# Mutating a minibinder against an MmcQ/YjbR family protein

The target is an MmcQ/YjbR family DNA-binding protein from Alphaproteobacteria.

Target sequence: MTPDELREIVLAFPGAEEGVSYGQPSFKVNGKFFTRLRREDQSVVLLDVSHDEREMLMEAEPATFHITPHYKDYPSVLARIGTLHPGSLRNFLDRRWRKIAPRKLVKARDAGA

Starting binder sequence: MKRFSKKEEEEKFEEVKELVKKNKEKFVKLHGEDIFNSAFNRLKELMKSDKSSRKADIFLYFFLKVFRQ

Computed backbone of the complex, before any changes:
Amino acid sequence: MTPDELREIVLAFPGAEEGVSYGQPSFKVNGKFFTRLRREDQSVVLLDVSHDEREMLMEAEPATFHITPHYKDYPSVLARIGTLHPGSLRNFLDRRWRKIAPRKLVKARDAGA
Amino acid sequence: MKRFSKKEEEEKFEEVKELVKKNKEKFVKLHGEDIFNSAFNRLKELMKSDKSSRKADIFLYFFLKVFRQ
């Protein structure tokens, strides 16, 4: 996917807001970090990914999933958007979104969606 | 104990394949079908290689943990 496609997918989540972190595009929900695009490696930051899950992902798709020392100690994985499928991105983001979004917003989405 | 006979490896492999197939829908919902296919293909490769048994354990642990309740 392209950077513009990434932006469209992220902003489709209720309450997602675009900003800047580290001089690069970033996104928040409920004032909490949601995700961002790393321009240096064209990778999206996926939080709430356990260390075991990260190891599985990196072994399964090493061209897509990777990690750097900065993120190593966080429950996270980096995914290169050039090879990451949009459906997979939505699944990772949905898990993070449900964790950080206001309960009212989550309940409204579950009731109507 | 650390090494299985060829027949024991084949039997374990078939058990793992059935476990993965039973849980495919949950995995696909969580990660998508493309990641499922990549993970399953990699698991099959690792289980055919004696020196890759520890990496196969990573996949087995994750499939069991993710798909148990």

All structures and binding outcomes here are computational estimates, and none has been measured.

## 1. Position 59

The first mutant changes F to L at position 59 and far outperforms the starting design in silico. In the binder's third helix, F59 lies against target M56, E59 and A60, while leucine keeps only the latter two. Binder I35 now reaches target M56, and binder R42 reaches target A60. Binder H31 loses target S88 and F92, and binder D34 loses its hydrogen bond to target H85. The smaller side chain may let the second helix settle closer. This mutant becomes the template.

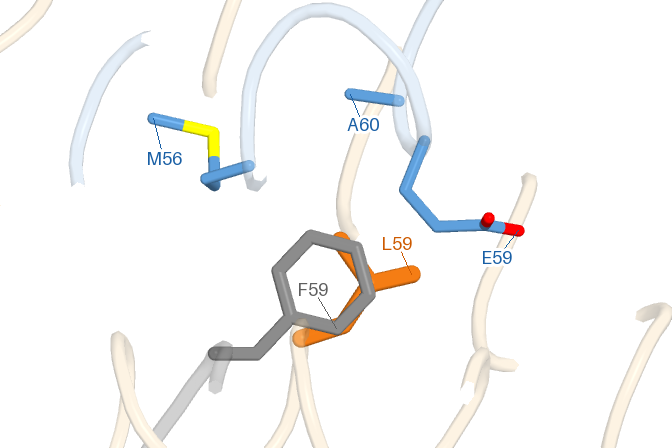
F to L at position 59, with the old side chain in gray, the new one in orange and target M56, E59 and A60 in blue. These views use one predicted model apiece and draw its polar contacts as dashes; the text counts only contacts that most of the models share.

## 2. Position 34

With D to G at position 34, the modelled interaction gets much weaker. The aspartate, in the binder's second helix, rests against target H85, whereas glycine only grazes target E61. Binder H31 also loses target M56, and binder L59 loses target A60. Both the missing side chain and glycine's tendency to loosen a helix may contribute.

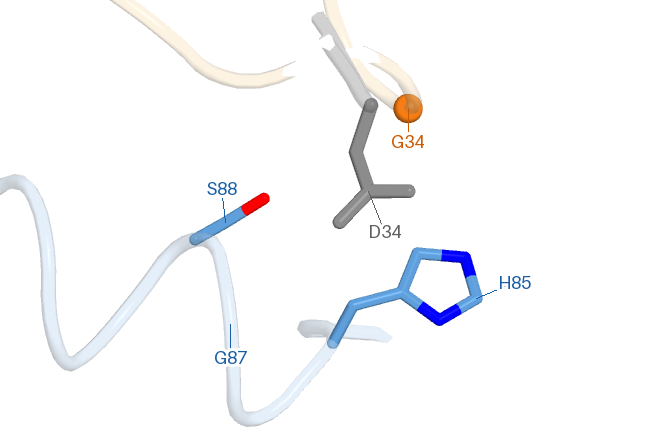
D to G at position 34, with target H85, G87 and S88.

## 3. Positions 46 and 59

This mutant combines L to Y at position 46 with L to W at position 59, and ranks far lower than the template. Binder L46, in the second helix, only brushes target E59, while binder L59 meets target E59 and A60. The mutant cannot be placed reliably. Tryptophan may be too bulky where leucine already beats phenylalanine, though the tyrosine could share the blame.

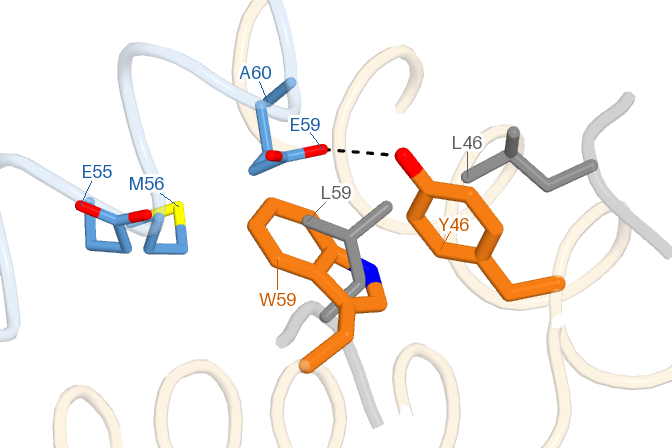
L to W at position 59 and L to Y at position 46, with target E55, M56, E59 and A60.

## 4. Positions 35, 42 and 46

I to T at position 35, R to H at position 42 and L to I at position 46 together underperform badly in silico. Along the template's second helix, I35 contacts target M56, L57 and F65, R42 forms a salt bridge with target E59, and L46 is peripheral. No dependable complex emerges. Histidine, shorter and mostly neutral, probably cannot keep the bridge, but its effect is not isolated.

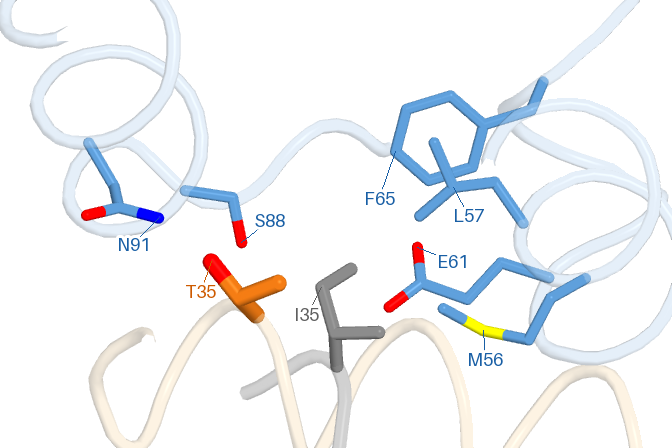
I to T at position 35, overlaid on the template's pose, with target M56, L57, E61 and F65.

## 5. Position 35

I to K at position 35 is far inferior by the score. The isoleucine occupies a hydrophobic patch formed by target M56, L57 and F65, and with lysine the binder's placement becomes uncertain. The cost of burying a long, charged side chain there is a likely reason.

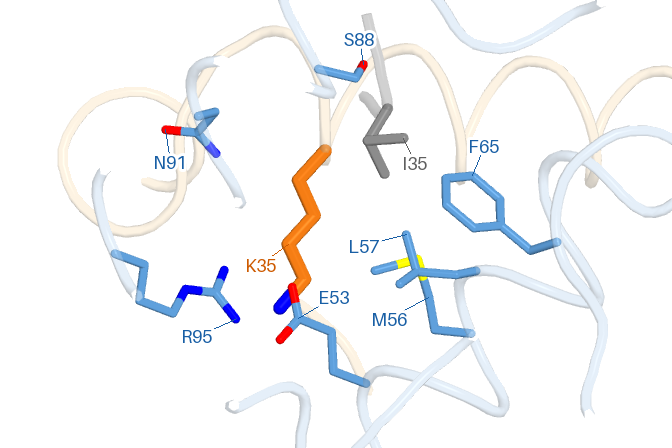
I to K at position 35, overlaid on the template's pose, with target M56, L57, F65 and S88.

## 6. Positions 54 and 59

Pairing R to S at position 54 with L to F at position 59 makes the modelled interaction much weaker. These third-helix mutations remove a salt bridge to target E55 and replace the leucine beside target E59 and A60, leaving no trustworthy pose. Phenylalanine is already the poorer choice in the first comparison, so the serine's share is unclear.

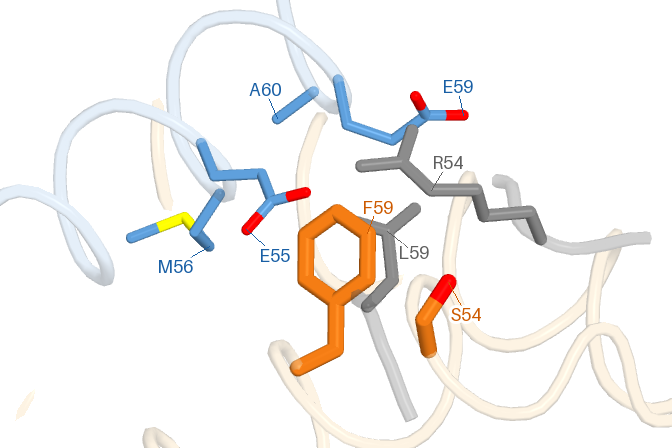
L to F at position 59 and R to S at position 54, with target E55, M56, E59 and A60.

## 7. Positions 27, 30 and 59

The mutant carrying F to D at position 27, L to Y at position 30 and L to R at position 59 ranks far lower. In the template's first helix, F27 leans on target M56 and L30 makes a backbone hydrogen bond with target R95, while binder L59 covers target E59 and A60. The new contacts cannot be read with confidence. Putting charges in place of hydrophobic side chains plausibly disrupts this packing.

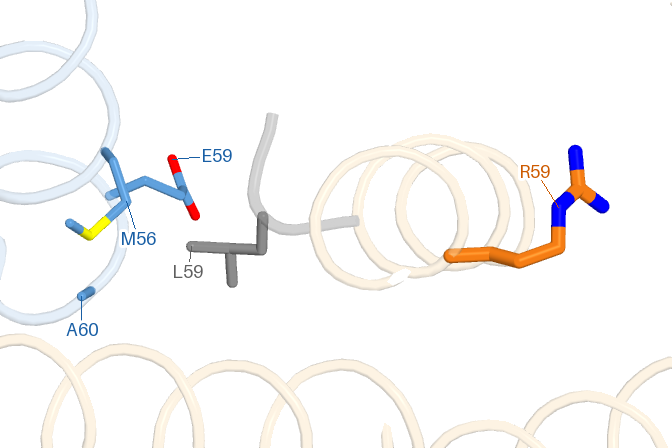
L to R at position 59, overlaid on the template's pose, with target M56, E59 and A60.

## 8. Position 42

On its own, R to L at position 42 underperforms the template by a wide margin in silico. The arginine pairs with target E59 and lies against target A60, and the mutant has no reliable docking arrangement. Leucine offers nonpolar surface but no charge, which suggests that the salt bridge matters.

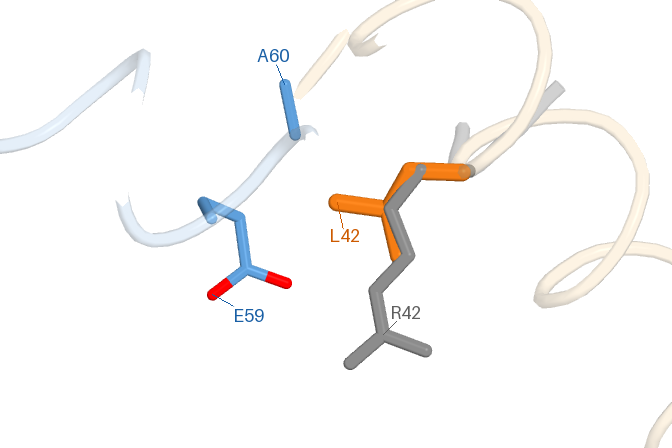
R to L at position 42, overlaid on the template's pose, with target E59 and A60.

## 9. Positions 34, 38 and 42

D to S at position 34, S to A at position 38 and R to K at position 42 give a mutant that is far inferior by the score. On the binder's second helix, S34 loses target H85, A38 touches target A60 and E61 without serine's hydrogen bond to the latter, and K42 scarcely reaches target E59. Binder L59 trades target A60 for M56, and binder Y61 gains target D52. Positive charge alone may not suffice at position 42, although any of these mutations could drive the drop.

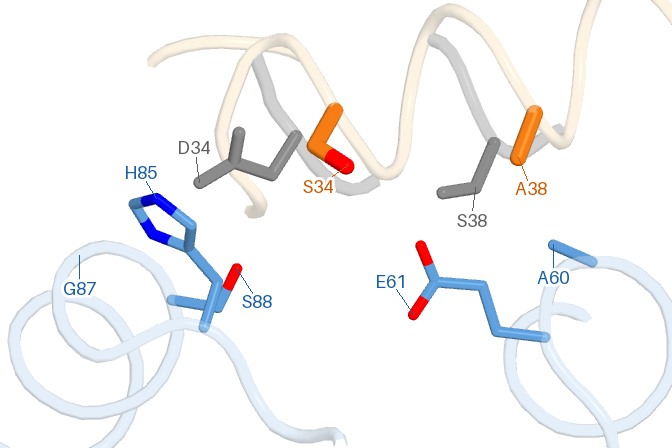
S to A at position 38 and D to S at position 34, with target A60, E61 and H85.

## 10. Positions 39 and 58

After A to E at position 39 and I to L at position 58, the modelled interaction gets far weaker. Binder A39, in the second helix, skims target A60, and binder I58, in the third, sits against target E55. The mutant's pose is unresolved. Glutamate may be crowded or repelled near target E59 and E61, but the altered branching at position 58 could also matter.

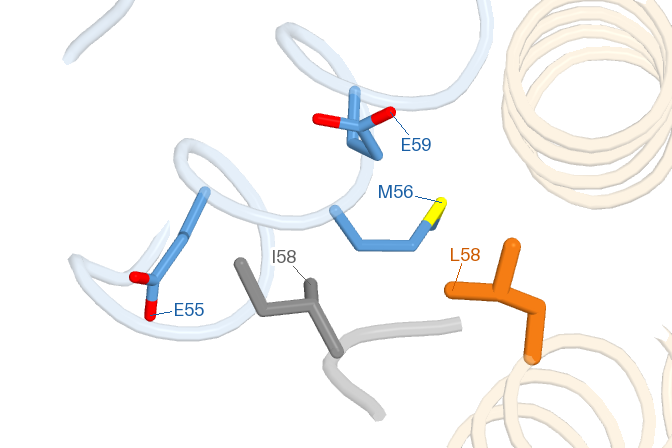
I to L at position 58, overlaid on the template's pose, with target E55, M56 and E59.

## 11. Positions 38, 58 and 62

This mutant has S to W at position 38, I to T at position 58 and F to N at position 62, and it ranks much lower. In the template, S38 hydrogen-bonds to target E61, I58 meets target E55, and F62 spans target D52, E53 and M56 from the third helix. Without a credible pose, the explanation is tentative: bulk replaces a small hydrogen-bonding group while the third helix loses nonpolar surface.

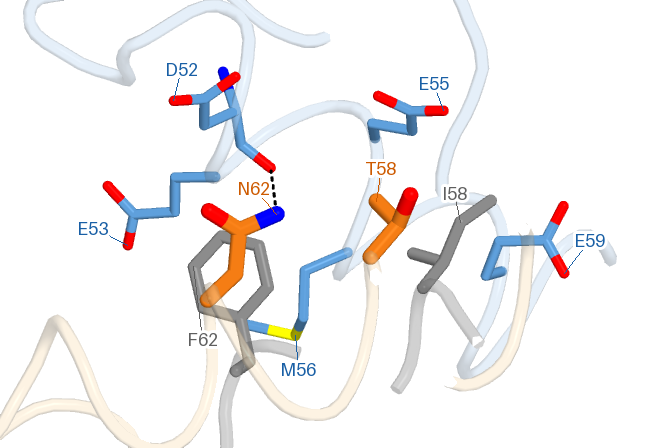
F to N at position 62 and I to T at position 58, with target D52, E53, E55 and M56.

## 12. Positions 34 and 59

D to S at position 34 with L to M at position 59 strongly underperforms in silico. Serine again gives up target H85, and methionine contacts target M56 instead of E59 and A60. Binder H31 returns to target S88 and F92, binder H31 and I35 both leave target M56, and binder R42 leaves target A60. This partly undoes the first mutant's rearrangement, which may explain some of the loss.

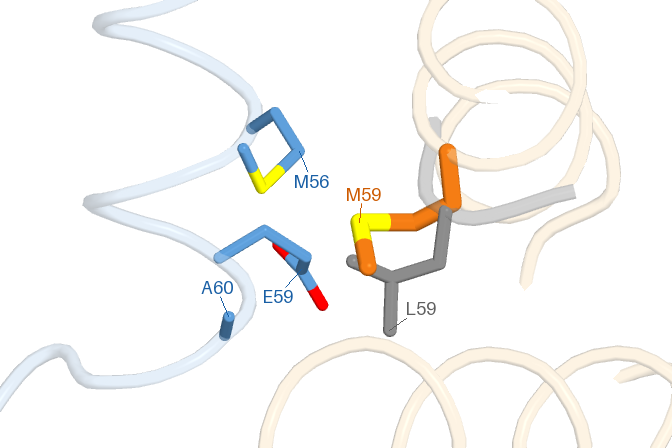
L to M at position 59, with target M56, E59 and A60.

## 13. Positions 38, 62 and 65

Combining S to W at position 38, F to A at position 62 and K to H at position 65 proves far inferior by the score. Binder W38 meets target E59 and A60 in place of the hydrogen bond to E61. Binder A62 retains only target M56, and binder H65 loses lysine's faint contact with target D52. The binder shifts, gaining contacts with target N91 while its D34 leaves target H85 and its I35 exchanges target M56 and F65 for E61. The redistributed bulk probably unseats the second helix.

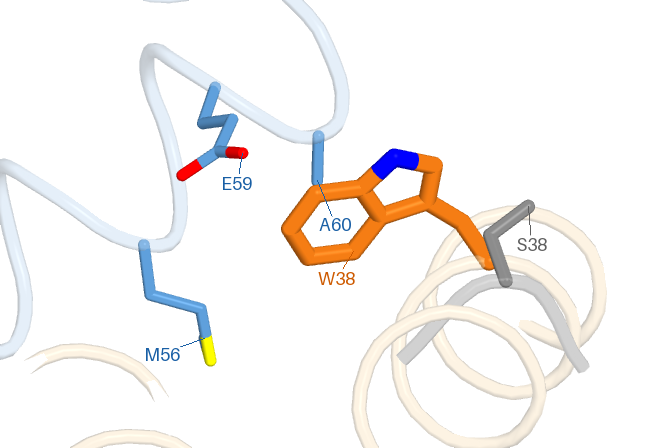
S to W at position 38, with the old binder overlaid on the new pose beside target M56, E59 and A60.

## 14. Positions 31, 35 and 55

With H to V at position 31, I to T at position 35 and K to R at position 55, the modelled interaction gets stronger. In the binder's first helix, V31 gives up histidine's contacts with target E53 and M56 for a backbone hydrogen bond with target S88. Binder T35 exchanges hydrophobic packing for hydrogen bonds to target E61 and S88. In the binder's third helix, R55 adds a salt bridge to its contact with target E59, and L59 moves from target A60 to M56.

The new polar links plausibly outweigh the lost packing. The same threonine appears in mutant 4, so its value may depend on its companions, and no single mutation can be credited. This mutant becomes the template.

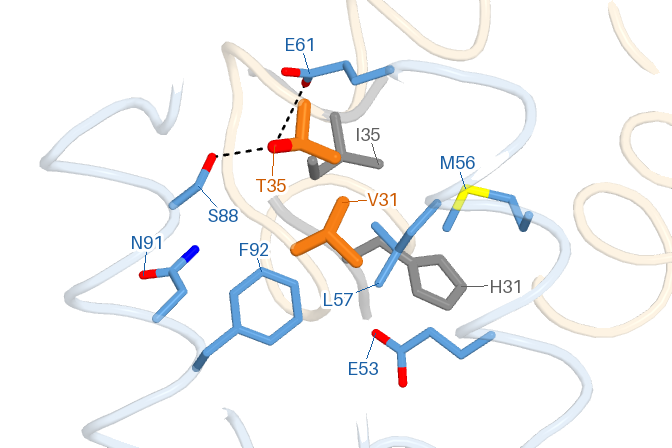
I to T at position 35 and H to V at position 31, with target E53, M56, E61 and S88.

## 15. Positions 39 and 54

A to S at position 39 together with R to Y at position 54 ranks far below the new template. Binder A39 has only glancing contact with target M56 and A60, as binder R54 now does with target E55, and the mutant cannot be positioned with confidence. Such slight contacts do not explain so large a drop.

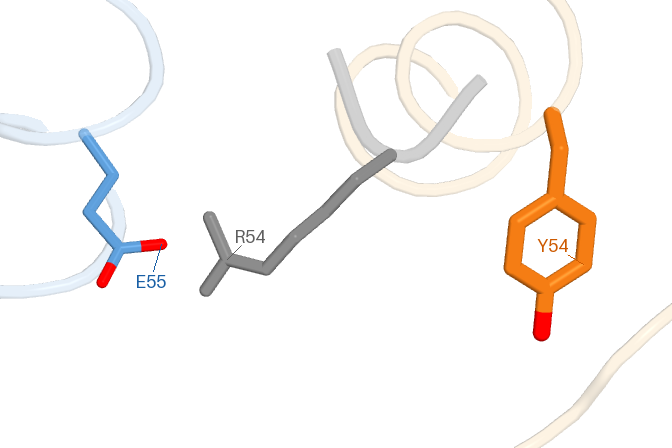
R to Y at position 54, overlaid on the template's pose, with target E55.

## 16. Positions 30, 35 and 62

The mutations L to K at position 30, T to K at position 35 and F to Y at position 62 underperform heavily in silico. The template's L30 has a backbone hydrogen bond with target R95, its T35 bonds to target E61 and S88, and its F62 covers target D52, E53 and M56. No convincing complex is predicted. Lysine at position 35 is a suspect, given mutant 5, but the other mutations are not tested alone.

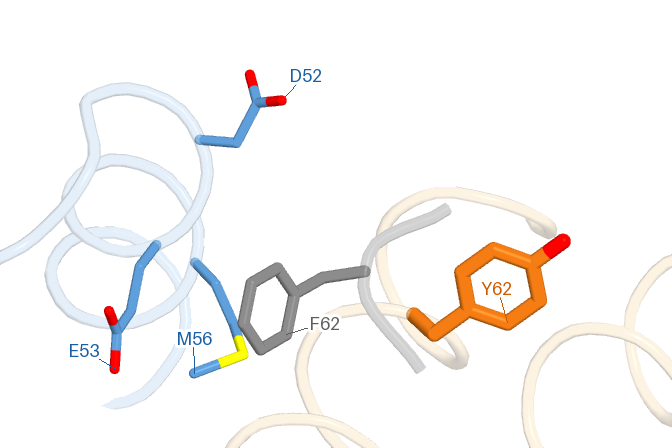
F to Y at position 62, with target D52, E53 and M56.

## 17. Positions 52 and 67

S to P at position 52 together with F to L at position 67 is far superior by the score. Neither binder position has a lasting contact with the target before or after, and the only addition is binder L30 against target E53. The contacts therefore hardly explain the gain. Proline may stiffen the loop before the third helix, or leucine may improve that helix's fit within the binder. Both mutations are kept.

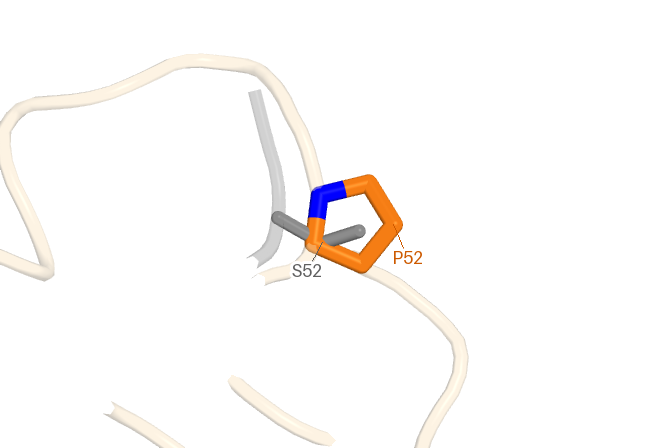
S to P at position 52, with no target residue near enough to be drawn.

## The final design and what the predictions favor

Mutant 17 is the best design and ranks far higher than the start. It carries V31, T35, P52, R55, L59 and L67, and its interface is predicted with confidence.

Final binder sequence: MKRFSKKEEEEKFEEVKELVKKNKEKFVKLVGEDTFNSAFNRLKELMKSDKPSRRADILLYFFLKVLRQ

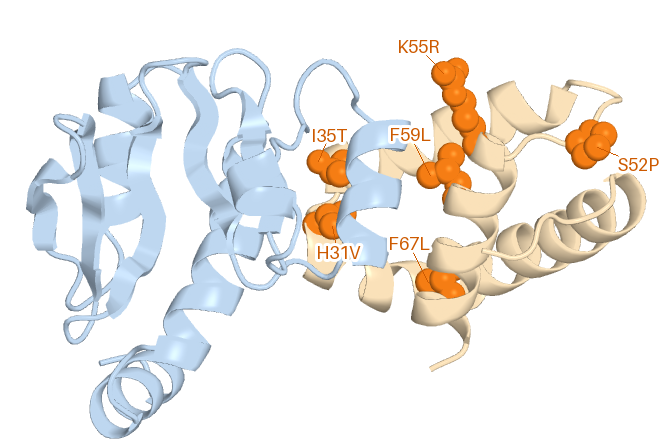
The final complex, with the target in pale blue, the binder in pale orange and side chains that differ from the start as orange spheres.

The predictions favor hydrophobic cover around target M56, supplied by binder F27, L59 and F62, with binder I58 alongside on target E55. The clearest preference is for leucine over phenylalanine at binder position 59. Support for the others comes from their contacts and from combined mutations.

Around that patch, they favor partners for the target's acidic and polar groups. Binder R42 and R55 pair with target E59, and binder K65 with target D52. The small hydroxyl side chains of binder T35 and S38 bond to target E61, binder V31 and T35 engage target S88, and binder D34 rests on target H85. Away from the interface, binder P52 and L67 are favored as a pair.

Single mutations argue against glycine at binder position 34, lysine at 35 and leucine at 42. Less directly, combined mutations argue against bulky side chains at 38 and 59, charges at 27 and 59, and replacing binder A39, R54 or F62.